A binder to this site on a bacterial HTH arsR-type domain-containing protein faced a mixed chemical problem: covering exposed methionine and tryptophan side chains while accommodating the arginines and carboxylates around them. The starting binder was a 124-residue nanobody. All structures and binding effects described here were computed rather than measured and, however plausible, remain predictions.

Target sequence: MRPLIHPAIDDVRPEAILHALSDPARAAIFARIMRAGCVEACSALAAVGDRVIPKSSLSNHFKILREAGLIRSERAGVEVRNHSRWDEIEARFPGLLPGIINAYAATPAGNADGIAALDDD

Starting nanobody sequence: QVQLVESVGGLVQPGDSLRLSCAASGPIPPDASMAWFRQVPGKEREFVSHILSGDFTGYADSVEGRFTISRDSAKRTVYLQMNTLAPEDTAAYYCAARSPGGPSSVEPEHYDSWGQGTLVTVSS

A model of the two together, with the target as the first chain:
Amino acid sequence: MRPLIHPAIDDVRPEAILHALSDPARAAIFARIMRAGCVEACSALAAVGDRVIPKSSLSNHFKILREAGLIRSERAGVEVRNHSRWDEIEARFPGLLPGIINAYAATPAGNADGIAALDDD
Amino acid sequence: QVQLVESVGGLVQPGDSLRLSCAASGPIPPDASMAWFRQVPGKEREFVSHILSGDFTGYADSVEGRFTISRDSAKRTVYLQMNTLAPEDTAAYYCAARSPGGPSSVEPEHYDSWGQGTLVTVSS
């Protein structure tokens, strides 16, 4: 069982955030975690927008998001719970995350990956 | 001291709409993260919705598509528009806010300022 690695907020780098969110599916996963949190086995994350993400791929997406400083993962018994670090990142880099998420929401590709349509009706 | 004051709730019929407001005062940024929780007697407080800096919004699965959170940063007020209410939505609704720079979370223990709560009853 590997330790869950989280950078201190002062060590979070904007290029790591940009890299982690350059994958539209991973950006959609992050946006979903922002909405309601998620345990590792959350089946709602497996179906983000118009696509179904295999559970085996979710672990790698979480790892990339975690190591970039975008989420904090905590073990709770046999579950892993994922929480967004949005407010920490926003305090350090004002406007960065809203800019990225809004840009995805404004494109057809973002809609296909569910960023704008993560049930914000 | 941060103070949160919810609007008066109400008694409504199934299918009705109701809008709650929460006015914040004290040392809190106008774009601070704020949330709504609800509690049925005998159960834990349940996350309903939050609005984060940059006005990013999130919802519990049970209310998604029916409830909308919004904010007027100039008035330091958040709103919860509740549409298509059902008896299952009957609860005390609480406004909450959290200190800047803390972890973003849907867990009640991550919020350090709370309103007194307002009762919403949807007749069965």

Numbering was sequential along each chain and followed no antibody scheme. Initially, Leu52 and Phe56 in the binder's CDR2 loop lay against target Met34 and Trp86, while binder Arg98 and Glu107 in CDR3 paired with target Asp87 and Arg81, respectively. Each variant was built on and compared with the parent sequence, meaning the best design up to that point.

## Variant 1

As long as p.Glu109Lys was included, the binder was predicted to track the parent sequence closely. In CDR3, Glu109 had no stable partner, and lysine only grazed target Glu74, apparently too lightly for the opposite charges to matter. The parent sequence was retained.

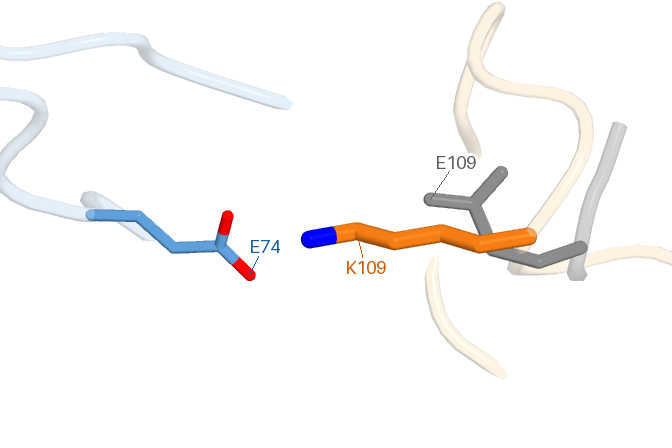
Substitution p.Glu109Lys near target Glu74, with the old side chain gray, the new one orange and the target blue. The close-ups each come from a single predicted structure, whose polar contacts are dashed; the text goes by what most predictions agree on, which may be fewer bonds.

## Variant 2

If p.Ser53Gly + p.Ser105Asp was made, predicted binding was poorer. Ser53 in CDR2 had hydrogen-bonded to target Trp86, and Ser105 in CDR3 had brushed target His83. The variant could not be placed reliably, and either the lost hydroxyl or the added charge could have been responsible.

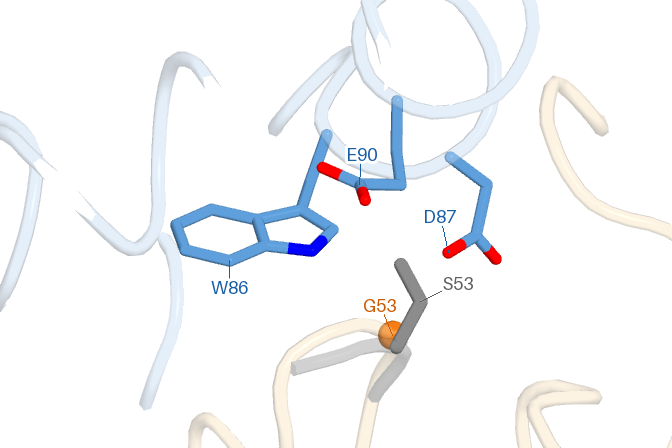
Substitution p.Ser53Gly overlaid on the parent pose, with target Trp86, Asp87 and Glu90.

## Variant 3

When p.Tyr111Phe was applied, modelled binding strengthened. Neither ring at this CDR3 position touched the target consistently, but binder Ser105 now settled against target His83. Removing the hydroxyl may therefore have helped indirectly, by adjusting the loop. The substitution was carried forward.

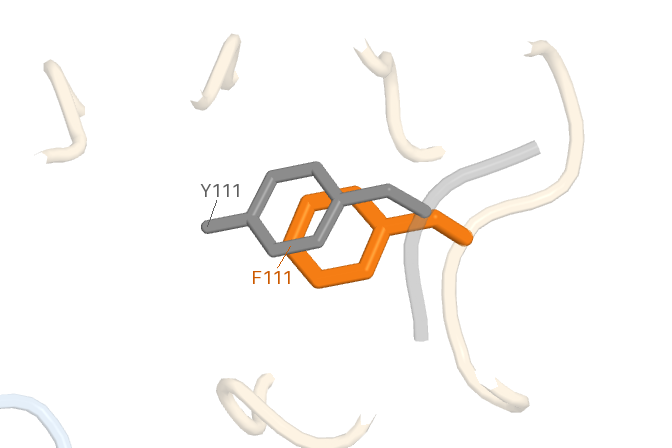
Substitution p.Tyr111Phe, with no target residue near enough to be drawn.

## Variant 4

Once p.Pro100Phe + p.Ser104Ala was introduced, the nanobody became a much weaker predicted binder. In CDR3, Pro100 had lacked a lasting contact, whereas Ser104 had hydrogen-bonded to the target backbone at Ser84 and Trp86. Alanine lacks that hydroxyl, and replacing proline may loosen a loop, but neither effect was isolated and no dependable pose emerged.

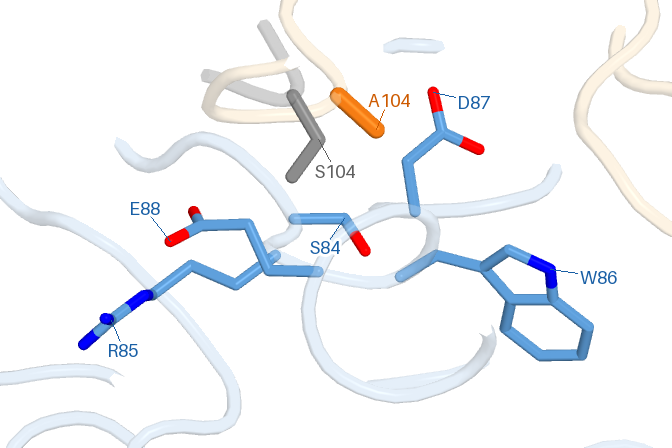
Substitution p.Ser104Ala beside target Ser84 through Glu88.

## Variant 5

Substitution p.Ser105Leu merited a look, because it severely impaired computed binding. The small, polar serine had rested against target His83, and with leucine the binding geometry became uncertain. The larger side chain may have crowded this part of CDR3.

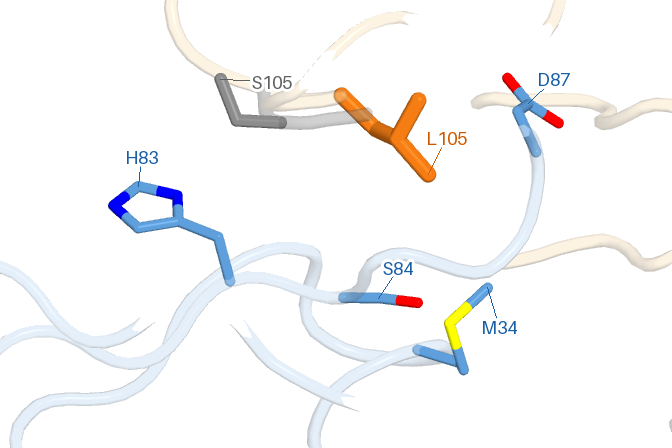
Substitution p.Ser105Leu with target Met34, His83, Ser84 and Asp87.

## Variant 6

The p.Phe56His variant was expected to show far weaker binding than the parent sequence. Phe56 had covered target Met34, Trp86 and Ile101, whereas the variant gave no convincing complex. Histidine is aromatic but smaller and more polar, so it probably suited this hydrophobic patch poorly.

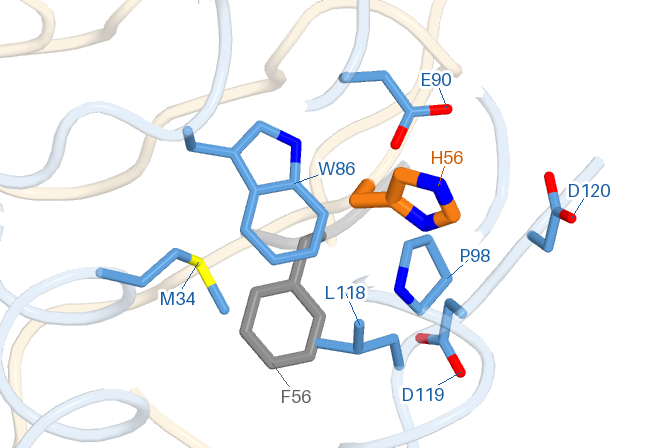
Substitution p.Phe56His among target residues including Met34, Trp86 and Pro98.

## Variant 7

As long as p.Ser105Ile was included, the binder was predicted to underperform the parent sequence. Isoleucine preserved the contact with target His83, but binder Phe56 lost touch with target Ile101. As with leucine, bulk here seemed unwelcome, perhaps because it altered how the nanobody was seated.

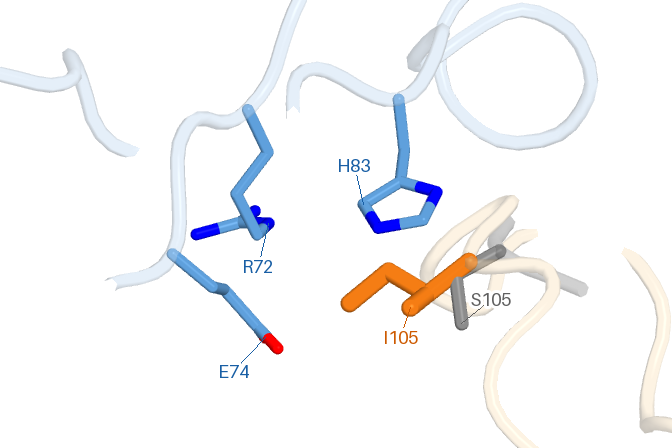
Substitution p.Ser105Ile with target Arg72, Glu74 and His83.

## Variant 8

If p.Pro103Glu + p.Glu109Lys was made, predicted binding was better. Pro103 in CDR3 had only skimmed target Glu88. Glutamate lay along target Arg72 and formed a salt bridge with it, despite the like charge of Glu88 nearby. Binder Lys109 found no steady partner and had been neutral alone in an earlier background, which pointed to Glu103 as the likelier contributor. Both substitutions were carried forward.

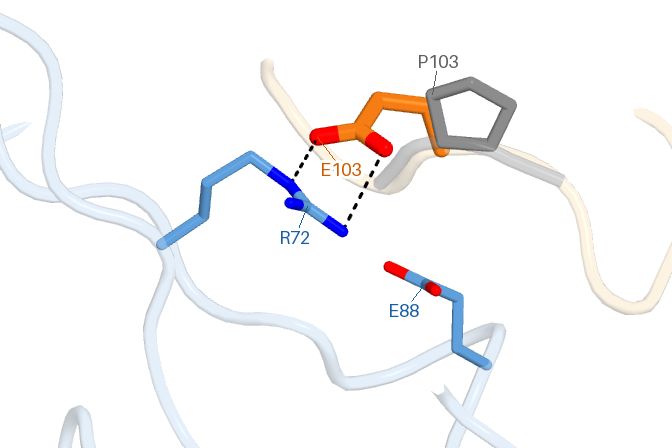
Substitution p.Pro103Glu with target Arg72 and Glu88.

## Variant 9

When p.Thr57Asn + p.Tyr59Met + p.Ser99Asn was applied, modelled binding weakened. In CDR2, position 57 lost its backbone hydrogen bond to target Arg35, while position 59 kept its own. In CDR3, position 99 lost a faint contact with target Asp87, and binder Ser53 switched its hydrogen bond from target Trp86 to Asp87. No single substitution could be blamed.

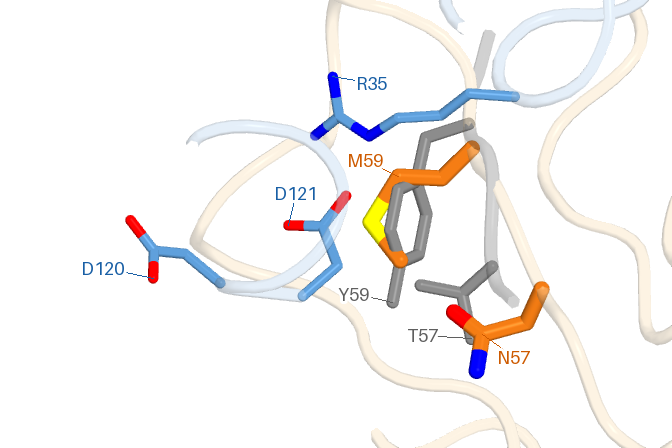
Substitutions p.Thr57Asn + p.Tyr59Met with target Arg35, Asp120 and Asp121.

## Variant 10

Once p.Leu52Gln was introduced, the nanobody became a far weaker predicted binder. Leucine had spanned target Met34 and Trp86, but glutamine reached only Trp86. Binder Ser53 and Phe56 also lost a hydrogen bond to target Trp86 and contact with target Ile101, respectively. New polar links to target Asp87 and Arg35 apparently could not replace the hydrophobic fit.

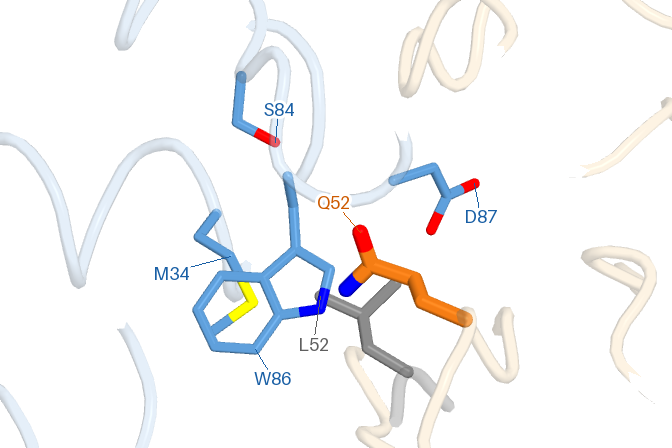
Substitution p.Leu52Gln with target Met34, Ser84, Trp86 and Asp87.

## Variant 11

Substitution p.Val106Tyr deserved attention, because it impaired computed binding. Both side chains at this CDR3 position sat against target Gly37, so the contacts did not explain the decline.

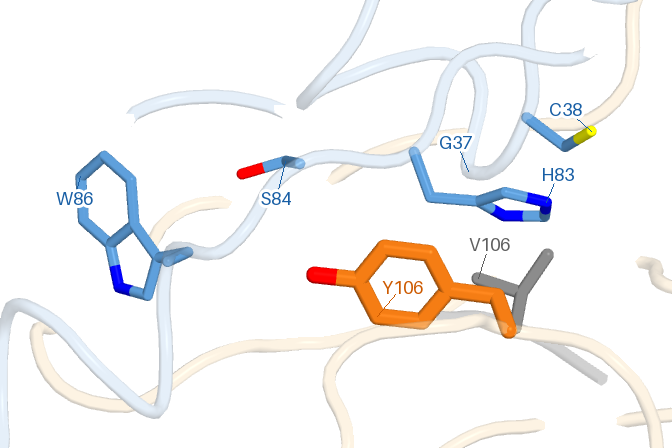
Substitution p.Val106Tyr near target residues including Gly37, Cys38 and His83.

## Variant 12

The p.Leu52Arg + p.Glu103Asp variant was expected to bind much more weakly than the parent sequence. Its pose was unresolved. Arginine put a charge where leucine had met target Met34 and Trp86, and aspartate shortened the side chain paired with target Arg72. Either could have contributed.

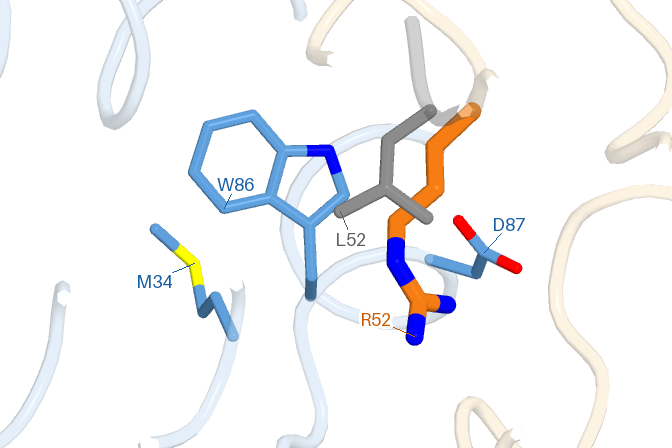
Substitution p.Leu52Arg with target Met34, Trp86 and Asp87.

## Variant 13

As long as p.Gly58Phe was included, the binder was predicted to fall far short of the parent sequence. Gly58 in CDR2 had scarcely reached target Arg35. Phenylalanine engaged target Met34, Arg35, Trp86 and Leu118, but the pose shifted: binder Leu52 and Phe56 left Met34, and binder Ser53 lost its hydrogen bond to Trp86. Although CDR3 gained contacts, the new ring seemingly displaced more valuable ones.

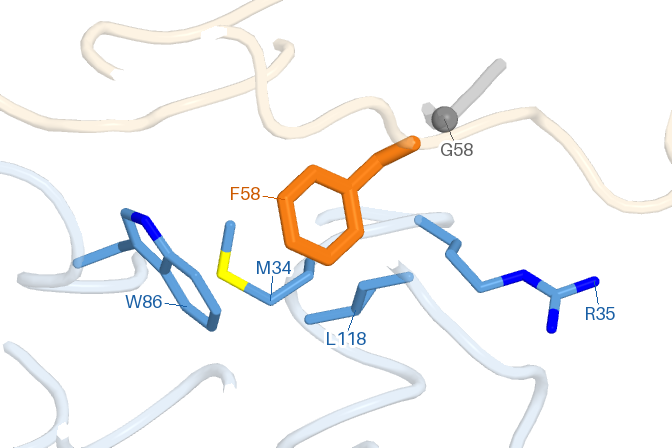
Substitution p.Gly58Phe with target Met34, Arg35, Trp86 and Leu118.

## Variant 14

If p.Ser33Ala + p.Phe56Pro + p.Gly58Ile was made, predicted binding was far poorer. The variant lacked both the CDR1 hydroxyl that had bonded to target Asp87 and the ring that had covered target Met34, Trp86, Pro98 and Ile101. It also added bulk near target Arg35. No credible pose was found, and these effects were inseparable.

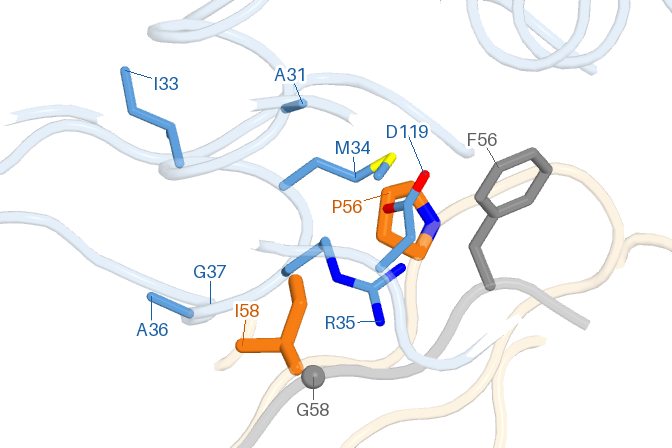
Substitutions p.Phe56Pro + p.Gly58Ile overlaid on the parent pose, near target residues including Met34 and Arg35.

## Variant 15

When p.Ser53Gly + p.Gly102Arg + p.Glu103Asp was applied, modelled binding weakened sharply. Gly53 bonded to target Trp86 through its backbone in place of the serine hydroxyl. Arg102, like the original CDR3 glycine, hardly met target Asp87 and Glu88. Asp103 kept the salt bridge to target Arg72 without glutamate's packing, and binder Phe56 parted from target Pro98. Several modest losses may have accumulated.

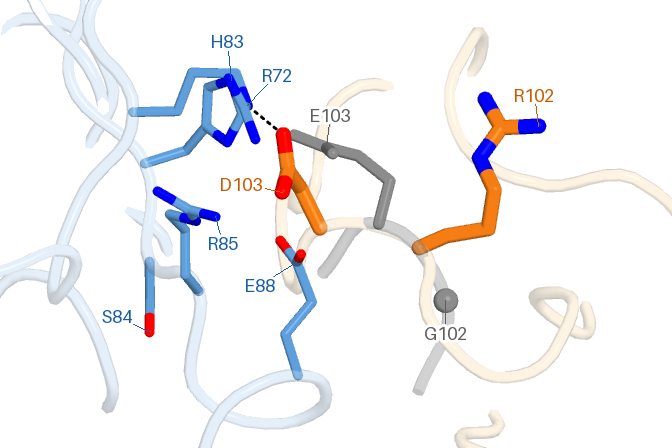
Substitutions p.Gly102Arg + p.Glu103Asp near target residues including Arg72 and Glu88.

## Variant 16

Once p.Leu52Pro + p.Phe56Val was introduced, the nanobody became a much weaker predicted binder. Both side chains that had covered target Met34 and Trp86 were shortened, and the complex could not be modelled with confidence. Reduced hydrophobic coverage was a plausible cause, as was distortion of CDR2 by proline.

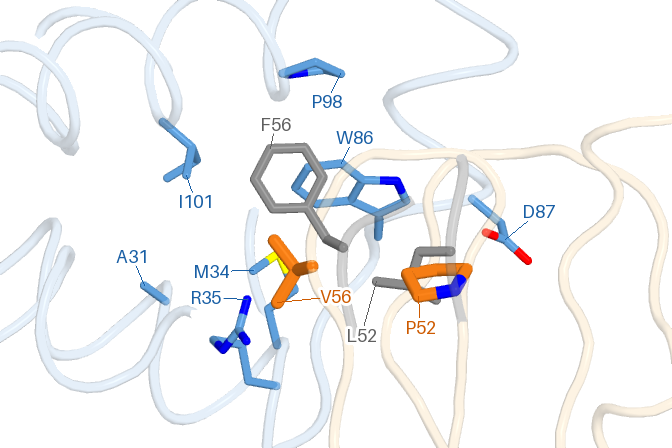
Substitutions p.Leu52Pro + p.Phe56Val overlaid on the parent pose, near target residues including Met34, Trp86, Pro98 and Ile101.

## Variant 17

The combination p.Ile28Leu + p.Pro30Ser + p.Ser105Gly merited a look, because it improved computed binding. Neither CDR1 position, 28 or 30, held a stable contact before or after. Gly105 gave up serine's hydrogen bond and packing with target His83, but binder His110 and the Ser104 backbone gained hydrogen bonds to target Arg72, and binder Glu103 no longer lay close to target Glu88. Glycine may have let CDR3 rearrange, although its effect was not isolated. All three substitutions were kept.

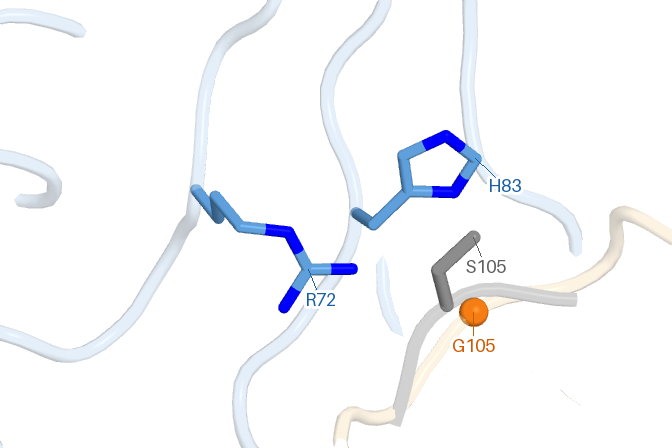
Substitution p.Ser105Gly with target Arg72 and His83.

## Resulting design and target preferences

The best design carried p.Ile28Leu + p.Pro30Ser + p.Pro103Glu + p.Ser105Gly + p.Glu109Lys + p.Tyr111Phe. It was predicted to bind far better than the starting nanobody, with moderate confidence in the modelled interface.

Final sequence: QVQLVESVGGLVQPGDSLRLSCAASGPLPSDASMAWFRQVPGKEREFVSHILSGDFTGYADSVEGRFTISRDSAKRTVYLQMNTLAPEDTAAYYCAARSPGGESGVEPKHFDSWGQGTLVTVSS

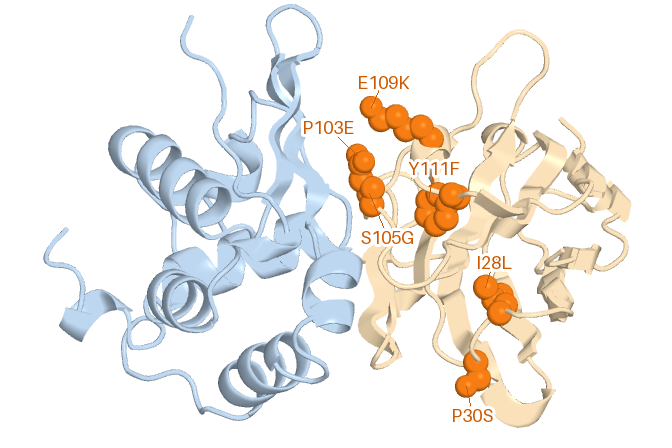
The final complex, with the target pale blue, the binder pale orange and side chains differing from the start as orange spheres.

The predictions favored hydrophobic side chains in CDR2, specifically Leu52 and Phe56 over target Met34 and Trp86, with the ring extending to target Pro98 and Ile101. Polar contacts bordered this patch: binder Ser53 bonded to target Trp86, binder His50 to the target Met34 backbone, and binder Ser33 and Arg98 to target Asp87. None of these polar residues was tested alone.

In CDR3, the predictions favored glutamate at 103 facing target Arg72, a small residue at 105 and phenylalanine at 111, away from direct contact. In the final model, binder Ser104 and His110 also engaged target Arg72, while binder Glu107 and Lys109 formed salt bridges with target Arg81 and Glu74, respectively. The predictions disfavored polar replacements at binder positions 52 and 56, added bulk at 58, 105 and 106, and the combinations that removed the hydroxyl at 53 or 104.